The target is a TNFR-Cys domain-containing protein from Gadus, possibly a single domain of it.

Target sequence: KFSYRQTHTPIPIYLLGQHWALIYIHIHIPAPTTTGESCRPMEYDVSGICCPMCDKGSVVKRNCTNDSSTSCTPCERGTYMDMASGLSRCYSCRTCKAEQGLVAEPECTREQDSACTVLDGFYCQEPNQESGCTLAQKHTQCNASQMTKLPGTRGTDTVCEDCKTGYYSTPGLNCTEGKR

Starting minibinder sequence: MSEEMREIFEELAKLIVHAIKNGGKGNAEYVKELVKSYNKQAERHGMDPDIEEVLRDVLEKQKKQ

Predicted structure:
Amino acid sequence: KFSYRQTHTPIPIYLLGQHWALIYIHIHIPAPTTTGESCRPMEYDVSGICCPMCDKGSVVKRNCTNDSSTSCTPCERGTYMDMASGLSRCYSCRTCKAEQGLVAEPECTREQDSACTVLDGFYCQEPNQESGCTLAQKHTQCNASQMTKLPGTRGTDTVCEDCKTGYYSTPGLNCTEGKR
Amino acid sequence: MSEEMREIFEELAKLIVHAIKNGGKGNAEYVKELVKSYNKQAERHGMDPDIEEVLRDVLEKQKKQ
Repeated sequence: KFSYRQTHTPIPIYLLGQHWALIYIHIHIPAPTTTGESCRPMEYDVSGICCPMCDKGSVVKRNCTNDSSTSCTPCERGTYMDMASGLSRCYSCRTCKAEQGLVAEPECTREQDSACTVLDGFYCQEPNQESGCTLAQKHTQCNASQMTKLPGTRGTDTVCEDCKTGYYSTPGLNCTEGKR
Repeated sequence: MSEEMREIFEELAKLIVHAIKNGGKGNAEYVKELVKSYNKQAERHGMDPDIEEVLRDVLEKQKKQ
């Protein structure tokens, strides 16, 4: 019996992180020869009808019909949508807590989530994989019997080194010989 | 997981499936944006995203309609 080769047009989902290979292998993506349902760029499908997407900062209030275009509504305060889409709900803004050493930069807007960065005097203890920080800690303060070997940065803690016997330091300065 | 988050993930999965089916270079960039958004929301809510199963579930539901 003759076998028939099917034509598949794999769509590389090459920047999906660690799930790329699993998605490609396990999802059979049909060739573009399937009957007639392709929406144009910047359109989304609603039960076989292609509707225009809403812009950044807004989401779908009502899907399009044969007689009317998509009705969009702006995201409310404290929410955002950072891409054109057919989504009907905005995402909640990320909160950056100052007591955890974090500050929002940029601040959340309708079109952009906030990003949490590290306050001065802190370093990122728990980075996330998307180049932000979820928890920062204050830099270690070296004690009087120690000097600062390496100053703290936003990514690393202060490294302290013991002074030689008979030497002491004001925090953050070099060891000097002193009397006690 | 909250009902609001469940609805958002379901909507995202539907959009990803539809963008993949439409093919083309422009859709590849849109699919990348959608999956990035999915992973960001999943990470924020402490979920291990199994986007493959979610996409399969959406595809199966679409065939039954």

All structures and binding effects described here are computed predictions, and none has been measured.

The first candidate carries N22H and E52Q, and its predicted binding is essentially unchanged. Binder Asn22 only grazes target Glu37, Ser38 and Cys39, whereas His22, in a shifted pose, lies against target Asp45 and forms a backbone-to-backbone hydrogen bond with Cys39. Binder Gln52 merely brushes target Ile23. The starting sequence remains the best design so far.

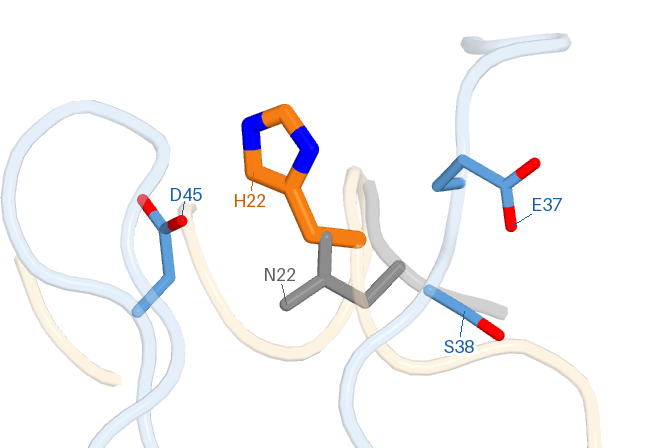
N22H near target Glu37, Ser38 and Asp45, with the old binder overlaid on the new pose, the old side chain gray, the new one orange and target residues blue. Only one of the repeated predictions is pictured each time, with dashes for its possible hydrogen bonds; the discussion ignores those that don't recur across predictions.

With Q41R and E52D, predicted affinity decreases sharply, and the binder cannot be placed reliably. In the starting design, Gln41 on binder helix 2 hydrogen-bonds to target Tyr80 and rests against Tyr91, while binder Glu52 has no lasting contact. A longer, charged arginine may fit poorly beside these rings, although the replacements are not tested separately.

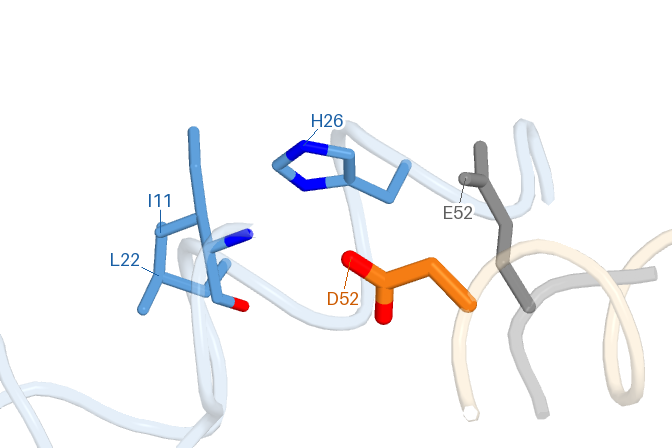
E52D, with target Ile11, Leu22 and His26.

Combining E29L and L34F leaves the ranking about level. Binder position 29 stays off the target with either side chain. Binder Leu34 touches target Met83, and the larger Phe34 also reaches Met53. The binder moves, gaining contacts through Tyr30 and Ser37 but losing that of its Glu11 with target Leu87. The methionines appear to accommodate a ring, but with no net benefit, and the pair is not kept.

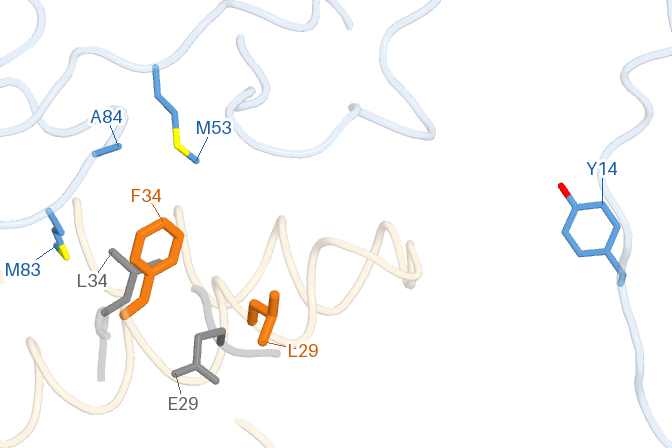
L34F and E29L, with target Tyr14, Met53, Met83 and Ala84.

The candidate with L12D and L34I is predicted to bind far more weakly and has no dependable pose. Leu12 on binder helix 1 ordinarily sits against target Leu87 and Tyr91. Aspartate would bring a charge into this nonpolar patch, a likely cause of the loss, though the β-branched Ile34 may also suit the helix or target Met83 less well than leucine.

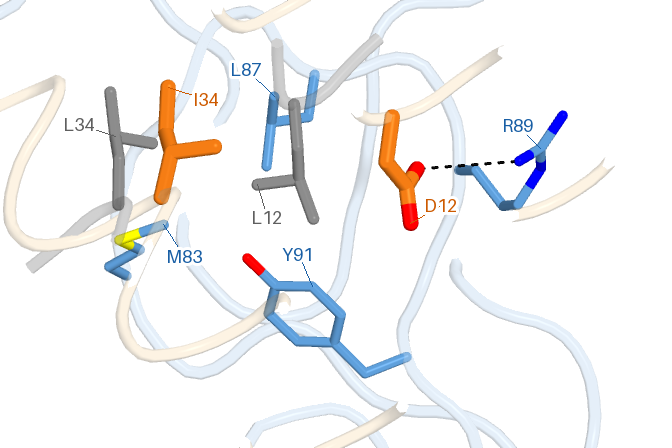
L12D and L34I, with target Met83, Leu87, Arg89 and Tyr91.

Predicted binding is weaker with E11N and K36V. Binder Glu11 hydrogen-bonds to both the side chain and backbone of target Ser88 and lies along Leu87 and Ser88. The shorter, neutral Asn11 keeps the hydrogen bonds but loses the packing as the binder repositions, which may account for the decline. Binder position 36 has no stable target contact, although valine there could make the helix less stable.

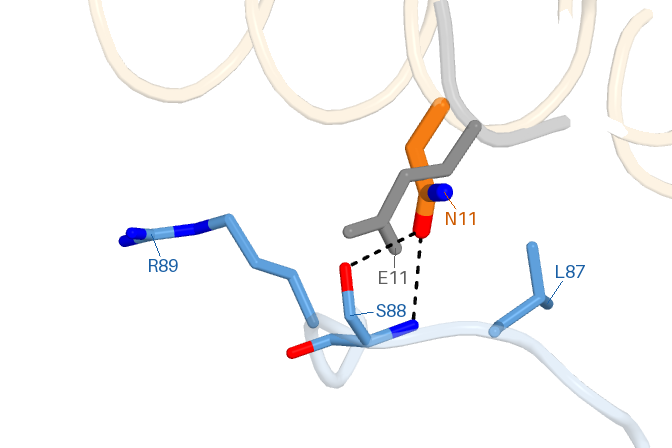
E11N, with target Leu87, Ser88 and Arg89.

Y30F together with R44Y ranks much lower, with no trustworthy model of the complex. Binder Tyr30, which contacts target Met53, loses only its hydroxyl. Binder Arg44 has more to lose: a salt bridge to target Asp113, a hydrogen bond to the Ser92 backbone and packing along Arg94. Tyrosine cannot form the salt bridge, making R44Y the more plausible cause, though the pair cannot be separated.

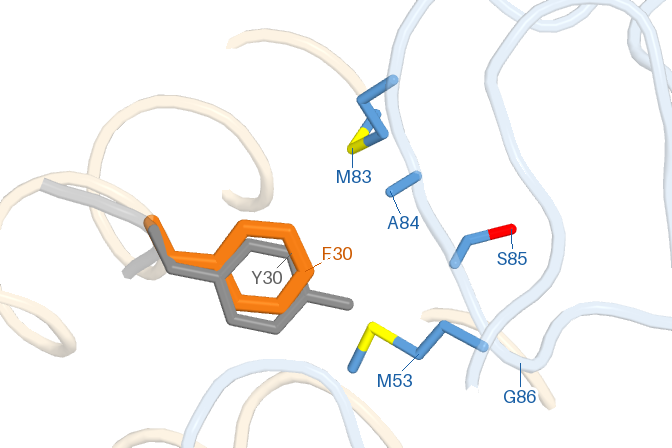
Y30F, with target Met53, Met83, Ala84, Ser85 and Gly86.

The replacements V35F and Q41L are expected to hurt binding. In an altered pose, binder Phe35 fails to retain the contact of Val35 with target Leu16. Binder Leu41 still meets target Tyr91 but cannot hydrogen-bond to Tyr80. Together with the arginine result, this suggests that position 41 suits a neutral polar side chain able to engage both tyrosines.

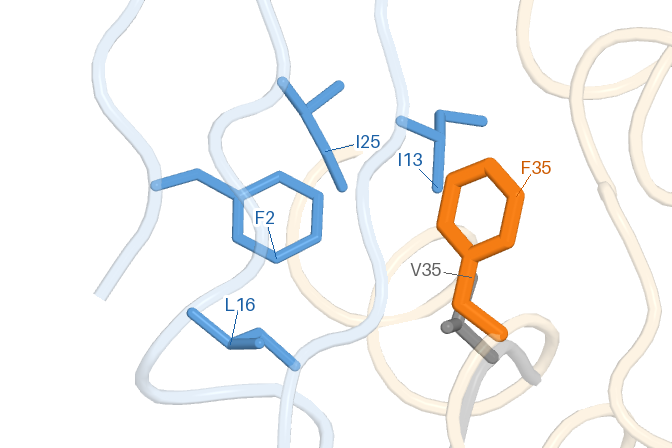
V35F, with target Phe2, Ile13, Leu16 and Ile25.

Predicted affinity decreases with R44I and E52D. Binder Ile44 stays against target Arg94 but gives up the links to Ser92 and Asp113. The binder settles differently, and its Lys40 leaves target Tyr80 and Asp113 for Asp82. A new hydrogen bond from binder Asp52 to the backbone of target Ala21 apparently does not make up for this disrupted polar network. Since Asp52 is compatible with a defined pose here, Q41R becomes the likelier source of the earlier collapse.

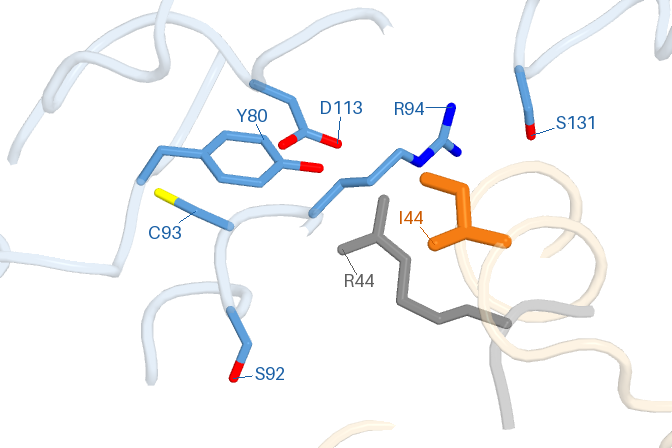
R44I, with target Tyr80, Ser92, Cys93, Arg94, Asp113 and Ser131.

For L12F with L34F, predicted binding is much weaker and the binder's placement is uncertain. Phe34 is tolerated alongside E29L, so suspicion falls on Phe12 or on crowding between the new rings. Taken with the aspartate result, this implies that the site beside target Leu87 and Tyr91 is selective for shape as well as nonpolar character.

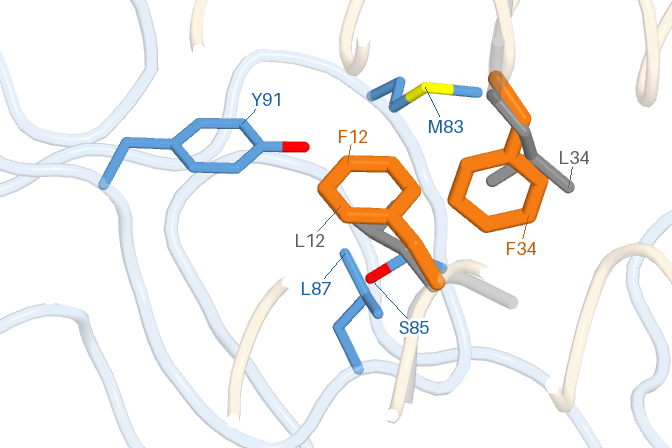
L34F and L12F, with target Met83, Ser85, Leu87 and Tyr91.

The candidate carrying N39K and E52K ranks higher and becomes the best design so far. Neither lysine contacts the target consistently, and the faint touch of binder Asn39 on target Leu16 disappears, so direct contacts do not explain the gain. The binder does adjust its position, and its Arg44 gains a salt bridge to target Glu130, which may contribute.

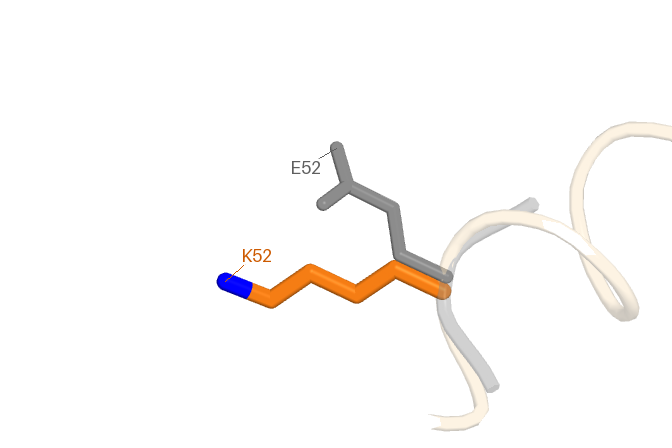
E52K, with the old binder overlaid on the new pose and no target residue close enough to draw.

Adding H18S and I20L increases predicted affinity, and both are carried forward. Binder His18 only skims target Asp45, whereas Ser18 hydrogen-bonds to it. Binder Ile20 has no persistent contact in the preceding design, but with some movement of the binder, Leu20 nestles against target Trp20, Ile23 and Ile29. Leucine branches farther from the backbone and may reach this hydrophobic surface more easily, though either replacement could be responsible.

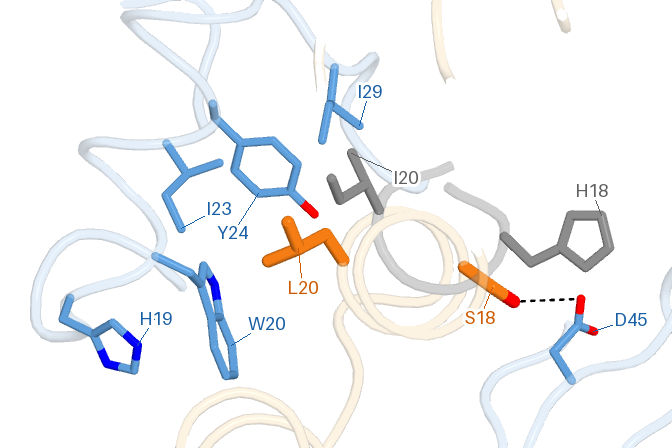
I20L and H18S, with target His19, Trp20, Ile23, Tyr24, Ile29 and Asp45.

S37R with K40E is predicted to bind far more weakly than the best design so far. Binder Arg37 improves on the light contacts of serine, forming a salt bridge to target Asp82 and lying against Tyr91. However, binder Lys40 had hydrogen-bonded to target Tyr80, paired with Asp113 and touched Glu130, and Glu40 trades all this for a negative charge near Asp113. That repulsion probably outweighs the new bridge. Binder helix 1 also loses contacts with target Gly86, Leu87 and Arg89 as the pose changes.

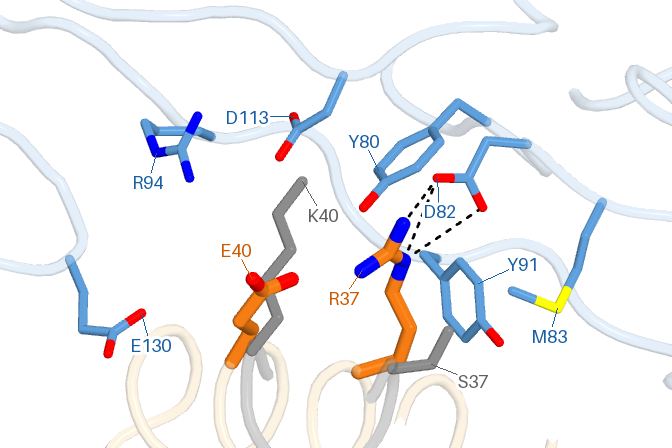
K40E and S37R, with target Tyr80, Asp82, Met83, Tyr91, Arg94, Asp113 and Glu130.

With L15Q and S18A, predicted binding is stronger, and this candidate becomes the best design so far. Binder Gln15 preserves the packing of leucine against target Gly86 and Leu87, while its amide adds a hydrogen bond to the Gly86 backbone. Binder Ala18 gives up the hydrogen bond to target Asp45, which therefore seems dispensable, and alanine may favor the helix. Elsewhere, binder Asn22 bonds to the backbone of target Cys39 and binder Leu34 reaches target Leu87, while binder Leu20 leaves target Ile23.

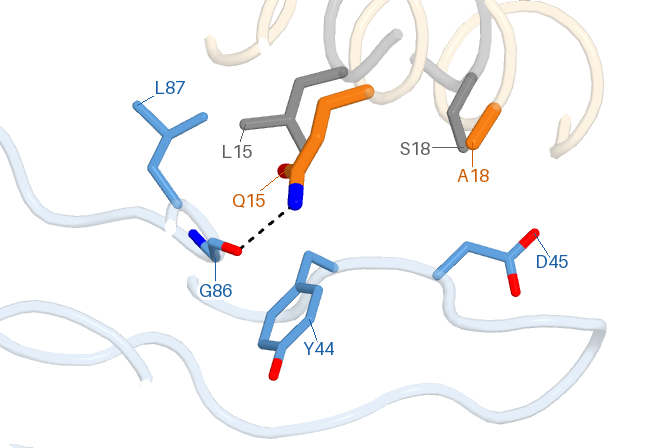
L15Q and S18A, with target Tyr44, Asp45, Gly86 and Leu87.

E11D and K63S make little difference to predicted affinity and are not retained. Binder Asp11 keeps the packing and hydrogen bonds of glutamate at target Leu87 and Ser88, and also engages Arg89. Aspartate is about the size of the asparagine tried earlier, so negative charge may matter more than length here. Binder position 63 remains away from the target.

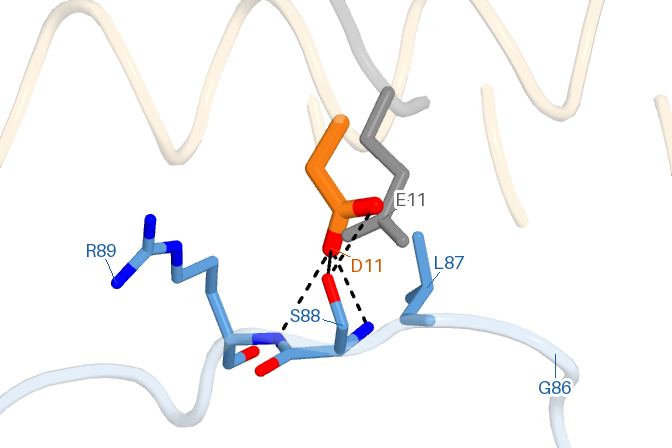
E11D, with target Gly86, Leu87, Ser88 and Arg89.

The candidate with V31A and K52E ranks about the same as the best design so far, which stays in place. Binder Ala31 loses the contact of valine with target Trp20. Binder Lys52 by now touches target His26, and Glu52 reaches both His26 and Ile27. New hydrogen bonds from binder Asn22 and Asn27 may offset the lost packing. The restored glutamate suggests that a positive charge at position 52 is not essential.

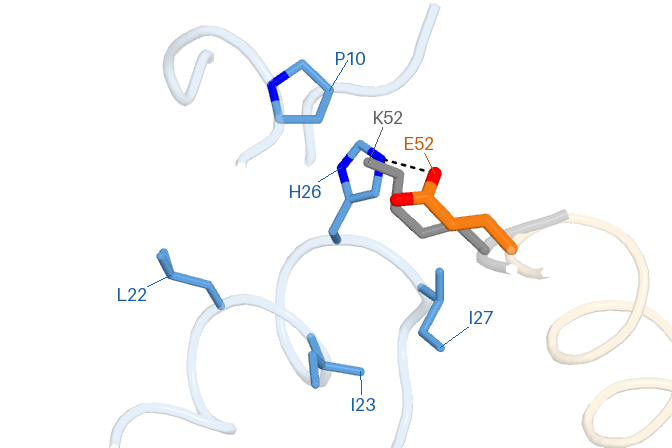
K52E, with target Pro10, Leu22, Ile23, His26 and Ile27.

The best design overall carries L15Q, H18A, I20L, N39K and E52K. It ranks far higher than the starting design, and its interface is predicted with confidence.

Final sequence: MSEEMREIFEELAKQIVAALKNGGKGNAEYVKELVKSYKKQAERHGMDPDIKEVLRDVLEKQKKQ

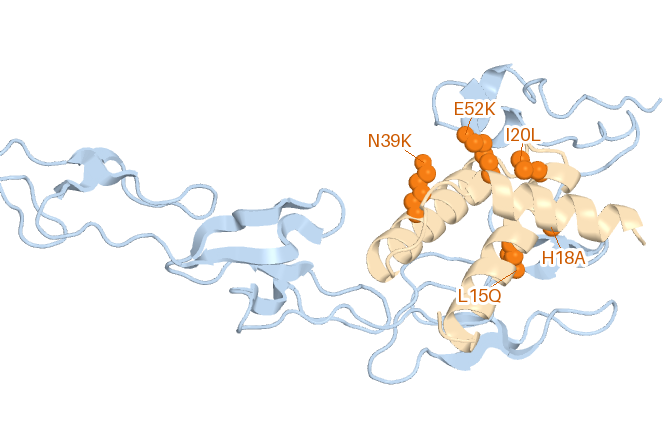
The final complex, with the target pale blue, the binder pale orange and side chains that differ from the start as orange spheres.

The predictions favor a binder whose first helix follows the target loop from Gly86 to Tyr91. This calls for acidic residues at binder positions 7 and 11 facing target Arg89 and Ser88, aliphatic side chains at 8 and 12, and glutamine at 15 to combine packing with a backbone hydrogen bond. On helix 2, they favor Gln41 against target Tyr80 and Tyr91, with the basic Lys40 and Arg44 directed at target Asp113 and Glu130.

Nonpolar contacts extend the modelled interface: binder Leu20 meets target Tyr24 and Ile29, binder Tyr30 covers target Met53 and Met83, binder Leu34 meets target Leu87, and binder Leu55 and Leu59 reach target Ile27. Binder positions 18 and 52 appear more permissive. Although every replacement is assessed as part of a pair, the predictions argue against charge or aromatic bulk at position 12, asparagine at 11, an acid at 40, arginine or leucine at 41, and loss of arginine at 44.